Interviewer: A tryptophan sits on a loop of our target, near a set of arginines and lysines. The target is a DUF5655 domain-containing protein from Actinomycetes, possibly just one domain of it, and the binder is a 72-residue minibinder.

Target sequence: MSAILDGMPTRWTCPRCDREFARAGQGHTCVPGCTVEETFAGKAPWQRSVYDAVLEHLRTLGDVHEDAVKVGVFLKRDRKLAELRPRSRDVLVYLWLPSPVETARIAPASWASGPRVGHKLSLRAVSDVDDEVRGWLTAAFAVS

Starting binder: DEFDEDEIDEVEDKIYKYFYKIYQLLKKDNTKGALKVIKKLLKYLKSKSHYIKPFNFDDPMMDIIELLKEKQ

This is the structural model for those sequences.
């Protein structure tokens, strides 16, 4: 009865890595979690600006869990909707979309052939987070 | 840390490839093919047990469960 009255699904915290997952005992690569600030420590300010612009758009749509590790941040609802990795010359973005999309900017990832299709795109400036990218973020959010 | 980040990414990528291959085979009702890939995945997971926990209840497993519920 009290779980129904609370109305919110409780995320599971892994006792080894302290990261949160949607399902109890959910399998994962158990590496230490960190803060988003730590993920972007030593990265270029524009890379953090790209991350912030992505989150700004997603937060207009609803709540998103930011699951940070040293190399990147997973963005999650019930399922992962995106992963952002700041690299030396870009911010690599994985997005899970409802169907395959292939353009000059985005392409399906080689392992992605389920009911949602993982994609890769490279963002090289904060201005790359434009209406097209926001449209893809919206689609990823809707199916996560 | 003691994990090689590139190797961890490679292992996760391969695990996801196995799961979604199983998904596609089950979607086509090729249960014998799916079982063969399941056995390969289990062998692979055993060989990588020091890097990664089982993908129980992870997103691709939930996709398979939901597919099978739809077919009932």
């Amino acid at each position: 009865m009290s779980a129904i009255l609370d109305g919110m699904p409780t995320r599971w915290t892994c006792p080894r890595c302290d990261r949160e997952f949607a399902r109890a005992g959910q399998g994962h690569t158990c590496v230490p979690g960190c803060t988003v600030e730590e993920t972007f420590a030593g990265k270029a300010p524009w890379q953090r600006s790209v991350y912030d612009a992505v989150l700004e758009h997603l937060r207009t749509l609803g709540d998103v869990h930011e699951d940070a590790v040293k190399v990147g941040v997973f963005l999650k609802r019930d399922r992962k909707l995106a992963e952002l990795r700041p690299r030396s010359r870009d911010v690599l973005v994985y997005l899970w979309l409802p169907s395959p999309v292939e353009t000059a900017r985005i392409a399906p990832a080689s392992w992605a052939s389920g009911p949602r299709v993982g994609h890769k795109l490279s963002l090289r400036a904060v201005s790359d987070v434009d209406d097209e990218v926001r449209g893809w973020l919206t689609a990823a959010f809707a199916v996560s | 840390d003691e994990f090689d980040e590139d190797e961890i990414d490679e292992v996760e990528d391969k695990i996801y490839k196995y799961f979604y291959k199983i998904y596609q085979l089950l979607k086509k009702d090729n249960t014998k093919g799916a079982l063969k890939v399941i056995k390969k995945l289990l062998k692979y997971l055993k060989s990588k047990s020091h890097y990664i926990k089982p993908f129980n209840f992870d997103d691709p497993m939930m996709d398979i469960i939901e597919l099978l519920k739809e077919k009932q």

How do they meet?

Designer: That tryptophan, the target's Trp111, lies against the binder's first helix, while the third helix brings acidic side chains to the target's Arg79 and Arg116. All structures and all gains or losses in binding here are computed, with no measurement to confirm them. Each mutant is compared with the reference, the best design so far.

Interviewer: What happens with leucine in place of Phe55 and glutamine in place of Phe57?

Designer: The modelled interaction gets weaker, and the binder has no reliable placement. Neither loop phenylalanine has a steady target contact in the reference, so they may support the binder's own shape.

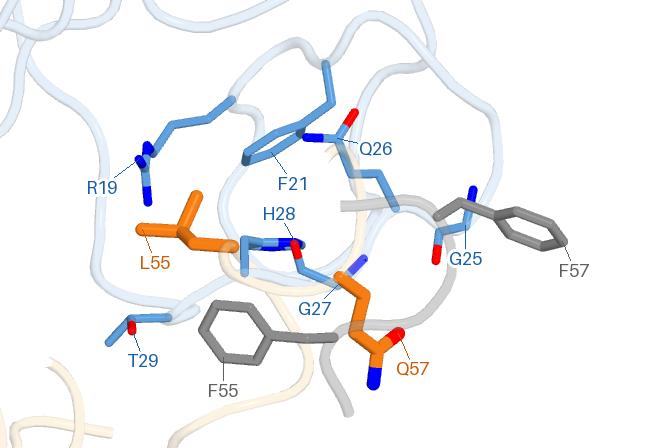
Leucine in place of Phe55 and glutamine in place of Phe57, overlaid on the reference pose near target Phe21, His28 and Thr29, with old side chains gray, new ones orange and target residues blue. Here and below, any dashes link polar atoms that lie close in one sampled model; some don't hold up in repeat predictions, and the text doesn't count them.

Interviewer: And arginine in place of Lys53, with lysine in place of Asp59?

Designer: Computed binding goes down, leaving the pose uncertain. Lys53, in the second helix, has no lasting contact, but Asp59, in the third, forms a salt bridge with the target's Arg116. A positive charge there is the likelier culprit, though the pair doesn't separate the effects.

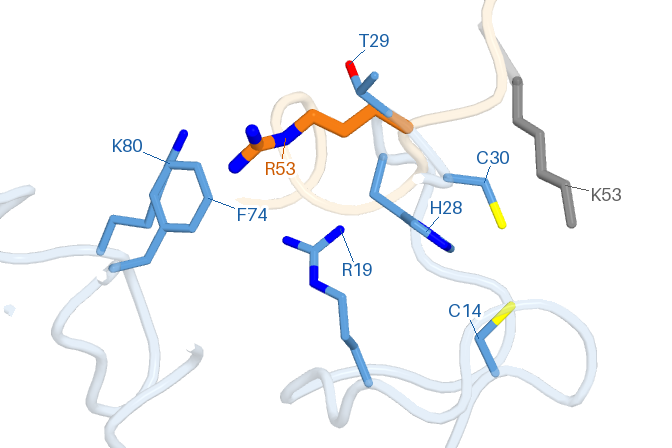
Arginine in place of Lys53, overlaid on the reference pose near target His28, Thr29 and Cys30.

Interviewer: What about valine in place of Glu5 and asparagine in place of Asp9?

Designer: The predicted effect is negative, with no dependable pose. Both replacements remove acids from the first helix. Glu5 has no steady partner in this reference, while Asp9 pairs with the target's Arg85, a salt bridge asparagine cannot make.

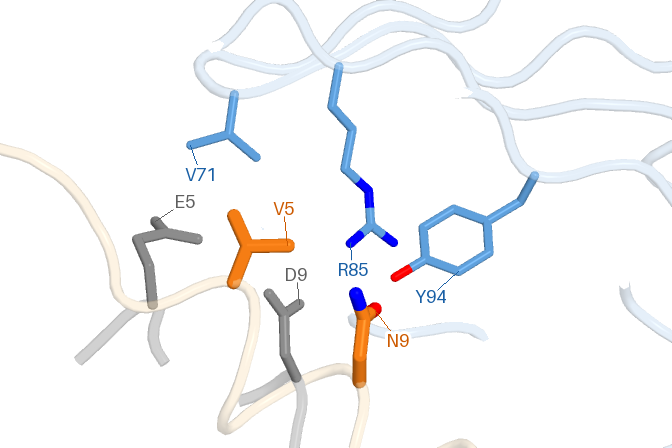
Valine in place of Glu5 and asparagine in place of Asp9, with target Val71, Arg85 and Tyr94.

Interviewer: Tyrosine in place of Phe3?

Designer: Computed binding stays about level, so the reference stands. This loop position gains a contact with the target's Val71, while the binder's Lys17 loses one with target Ser110.

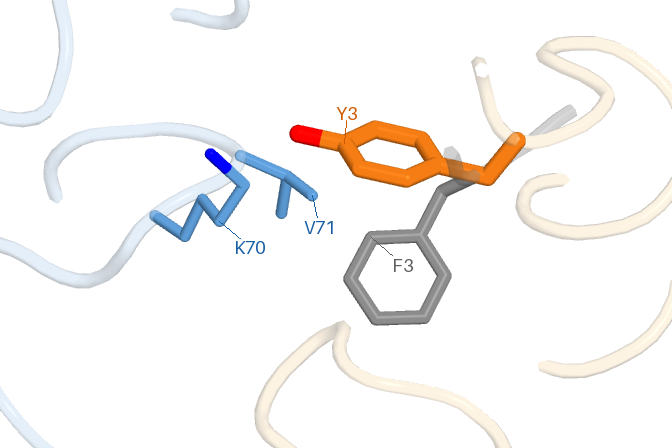
Tyrosine in place of Phe3, beside target Lys70 and Val71.

Interviewer: How does phenylalanine in place of Tyr23 fare, with isoleucine in place of Glu66?

Designer: The modelled interface deteriorates, and no clear pose emerges. In the reference, Tyr23 of the first helix rests on the target's Gly114 and Pro115, and Glu66 of the third pairs with its Arg79. Losing either the hydroxyl or the charge could be responsible.

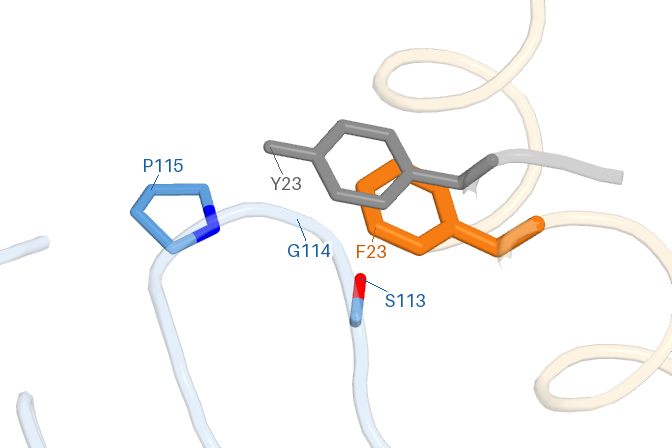
Phenylalanine in place of Tyr23, beside target Ser113, Gly114 and Pro115.

Interviewer: Serine in place of Phe3 and proline in place of Glu5?

Designer: This mutant is predicted to destabilize the complex, and its placement is unsure. Neither original residue holds the target steadily, so contacts don't explain it. Proline might disturb the start of the first helix.

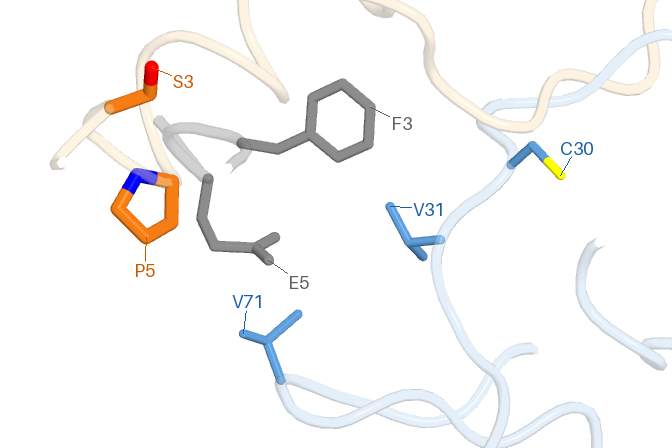
Serine in place of Phe3 and proline in place of Glu5, overlaid on the reference pose near target Val31 and Val71.

Interviewer: And serine in place of Asp13, with tyrosine in place of Gln24?

Designer: The modelled interaction weakens, without a trustworthy pose. Both original residues hydrogen-bond from the first helix to one target loop, Asp13 to Trp111 and Gln24 to the backbone of Ser113. Serine may be too short, or tyrosine too bulky, to do the same.

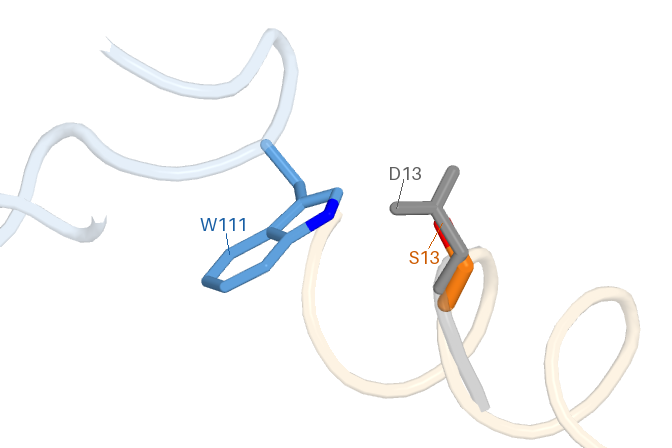
Serine in place of Asp13, overlaid on the reference pose beside target Trp111.

Interviewer: What does aspartate in place of Asn56 do?

Designer: The predicted effect is roughly neutral, and it isn't kept. This loop position, previously without a steady partner, gains a salt bridge to the target's Lys76 and a backbone hydrogen bond to its Lys80. It also comes near target Asp67, whose like charge may offset the gain.

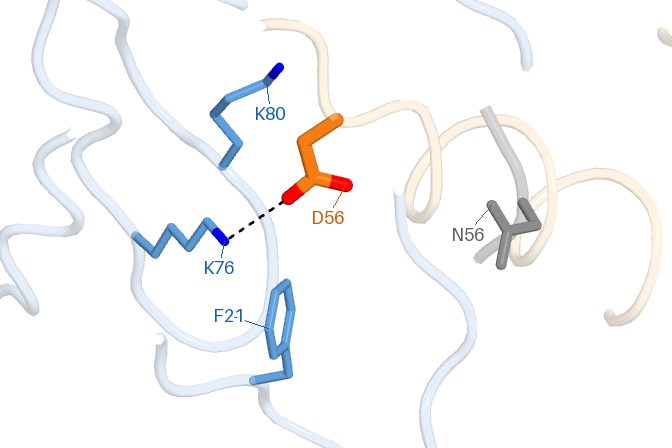
Aspartate in place of Asn56, with target Phe21, Lys76 and Lys80.

Interviewer: Leucine in place of Pro54?

Designer: The modelled interface improves greatly, and this mutant becomes the reference. Proline, in the second helix, only grazes the target's His28, whereas leucine settles against its Val71. The first helix gains too: Glu5 hydrogen-bonds to target Ser88, Ile8 meets Arg85, and Asp13 bonds to Tyr94. A hydrophobic fit at Val71 plausibly seats the whole binder better, and removing proline may also ease the backbone.

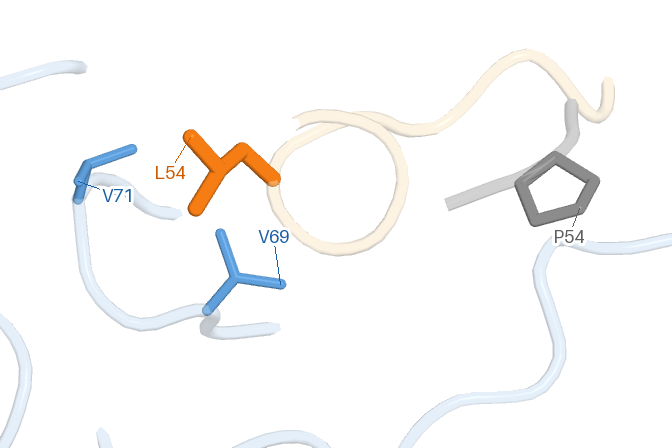
Leucine in place of Pro54, beside target Val69 and Val71.

Interviewer: From there, valine in place of Glu5 and alanine in place of Asp59?

Designer: Computed binding goes down sharply, and the pose becomes unreliable. Glu5 now engages the target's Arg87 and Ser88, while Asp59 holds its Arg79, Lys80 and Arg116. Neither nonpolar side chain can supply hydrogen bonds or charge, so both sites may suffer.

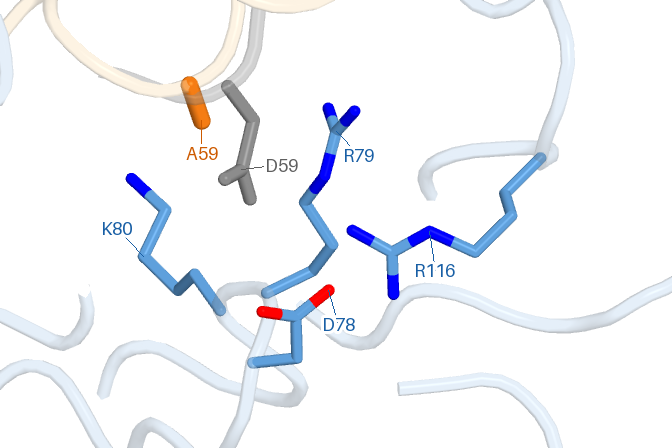
Alanine in place of Asp59, overlaid on the reference pose near target Arg79, Lys80 and Arg116.

Interviewer: Isoleucine in place of Phe55?

Designer: The modelled interaction gets weaker. Both side chains just brush the target's Thr29 and Phe74, but isoleucine no longer reaches Arg85. The binder's Ile8 and Tyr20 lose packing, although new polar contacts appear elsewhere. With leucine also present in a weaker mutant, I suspect the ring helps position the binder.

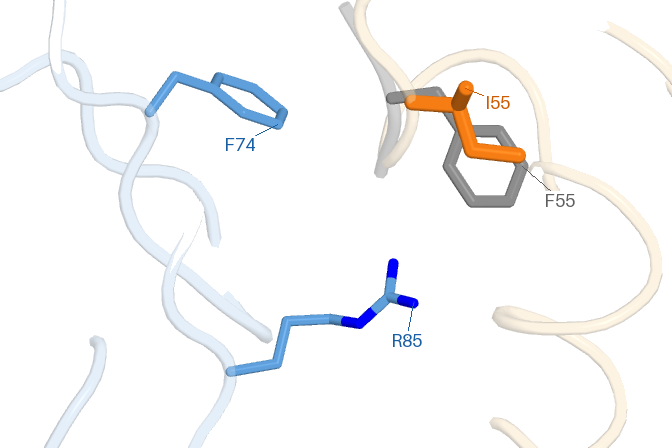
Isoleucine in place of Phe55, with target Phe74 and Arg85.

Interviewer: What about glutamine in place of Asp59?

Designer: The predicted effect is strongly negative. Glutamine offers the target's Arg116 a hydrogen bond instead of a salt bridge, and drops the contacts with Arg79 and Lys80. The binder's Asp63 also loses its bridge to target Arg79. As a lone replacement, this suggests the basic pocket needs a short, charged side chain.

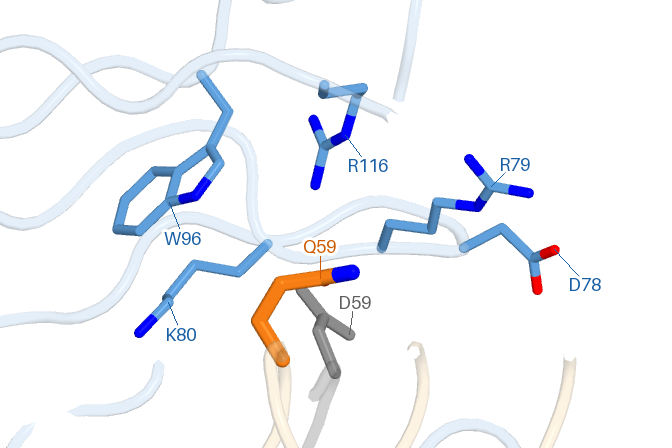
Glutamine in place of Asp59, with target Arg79, Lys80 and Arg116.

Interviewer: Serine in place of Asp9, together with glutamate in place of Tyr20?

Designer: Computed binding hardly moves, so neither is kept. Serine trades salt bridges with the target's Arg85 and Arg87 for a hydrogen bond to Arg85. Glutamate, further along the first helix, only skims the target loop where tyrosine lay against Ser113. Both positions may be tolerant, or the effects may cancel.

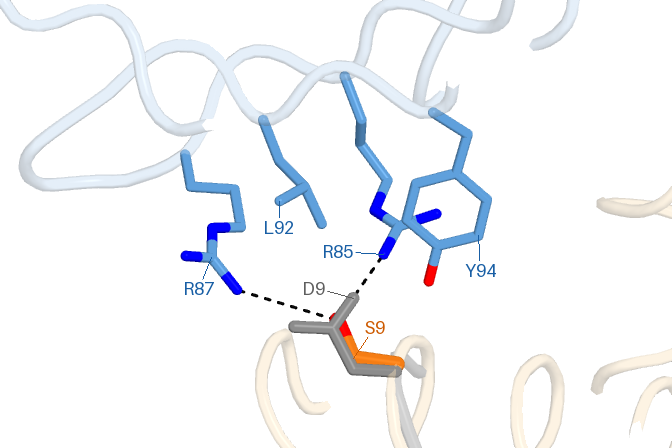
Serine in place of Asp9, with target Arg85, Arg87 and Tyr94.

Interviewer: And phenylalanine in place of Asp59?

Designer: It is predicted to destabilize the complex severely, with no convincing pose. A bulky neutral ring cannot form aspartate's salt bridge to target Arg116. Like the lysine, alanine and glutamine mutants, it lacks the negative charge this pocket appears to need.

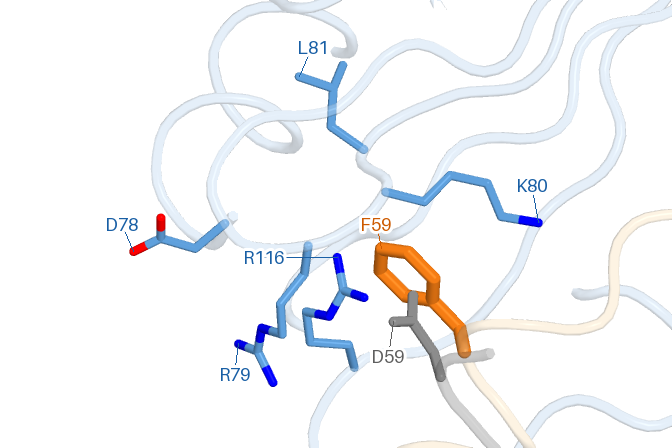
Phenylalanine in place of Asp59, with target Arg79, Lys80 and Arg116.

Interviewer: What comes of serine in place of Tyr20, with aspartate in place of Asn56?

Designer: The modelled interaction gets stronger, giving a new reference. Serine tucks against the target's Trp111 and hydrogen-bonds to the backbone of Ala112, an approach its small size may allow. Aspartate keeps asparagine's contacts with target Phe74 and Lys80, and exchanges a hydrogen bond to Asp67 for a salt bridge to Lys76, despite the like charge nearby. Aspartate alone made little difference earlier, but on another reference, so serine can't take sole credit.

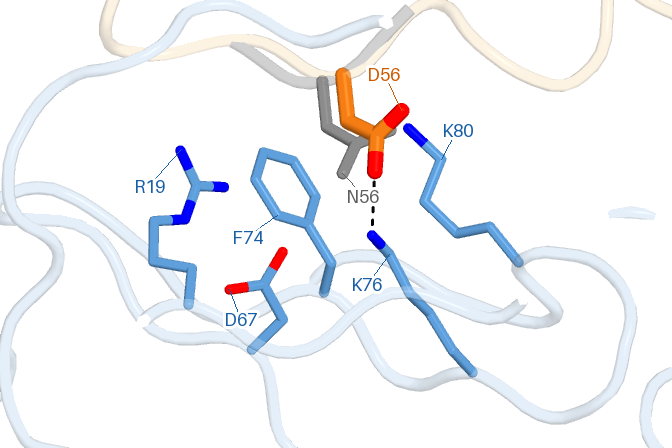
Aspartate in place of Asn56, with target Asp67, Phe74, Lys76 and Lys80.

Interviewer: Leucine in place of Tyr16 and glutamate in place of Pro60?

Designer: Computed binding goes up, and the reference takes both. In the first helix, leucine gives up tyrosine's contacts with the target's Lys80 and Trp96, but nestles against Tyr94 and Trp111. In the third, glutamate forms a salt bridge to that same Lys80, where proline had merely grazed target Ser113. The pair may divide the work, with a hydrophobic side chain for the rings and an acid for the lysine.

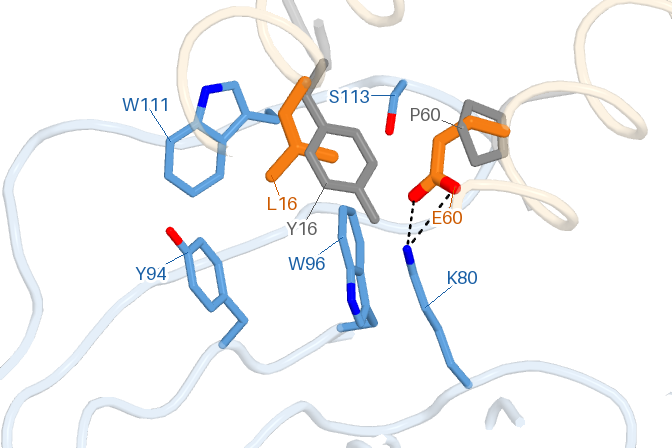
Leucine in place of Tyr16 and glutamate in place of Pro60, with target Lys80, Tyr94, Trp96 and Trp111.

Interviewer: And lysine in place of Phe19, with glutamate in place of Asp56?

Designer: The modelled interface deteriorates badly, and no pose is dependable. Phe19 has little contact with the target, so lysine may disrupt the binder's own packing around the first helix. The longer glutamate may also fit poorly between target Lys76 and Asp67. Either could account for the loss.

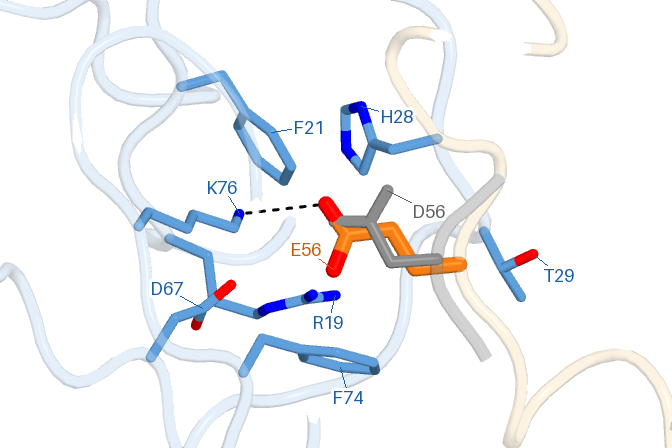
Glutamate in place of Asp56, with target Asp67, Phe74 and Lys76.

Interviewer: Which design comes out best overall?

Designer: The one carrying Leu16, Ser20, Leu54, Asp56 and Glu60. Its predicted binding is far stronger than the starting binder's, and its interface is modelled with confidence.

Final binder: DEFDEDEIDEVEDKILKYFSKIYQLLKKDNTKGALKVIKKLLKYLKSKSHYIKLFDFDDEMMDIIELLKEKQ

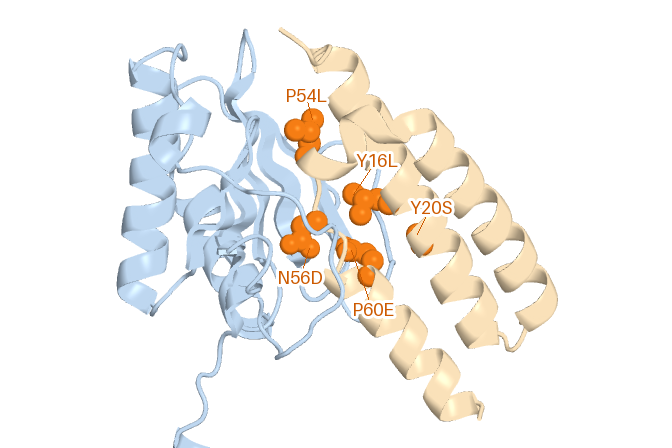
The whole final complex, with the target pale blue, the binder pale orange and side chains that differ from the start as orange spheres.

Interviewer: So what does this target want from a binder?

Designer: The predictions favor acids facing its basic residues, combined with well-placed hydrophobic contacts. The clearest cases are the binder's Asp59 at target Arg116 and its Leu54 against target Val71. Binder Asp56, Glu60 and Asp63 add salt bridges to target Lys76, Lys80 and Arg79, respectively. Along the first helix, Glu5, Asp9, Glu12 and Asp13 supply polar contacts across the target's Arg85, Ser88, Tyr94 and Lys120. Near target Trp111, the favored design has a hydrophobic Leu16 and a small, hydrogen-bonding Ser20, though each arrived with another replacement.

The predictions argue against losing the charge at binder position 59, and against isoleucine at 55. They also suggest caution with proline or valine at position 5, and with removing phenylalanines that hardly contact the target, since those may hold the binder in shape.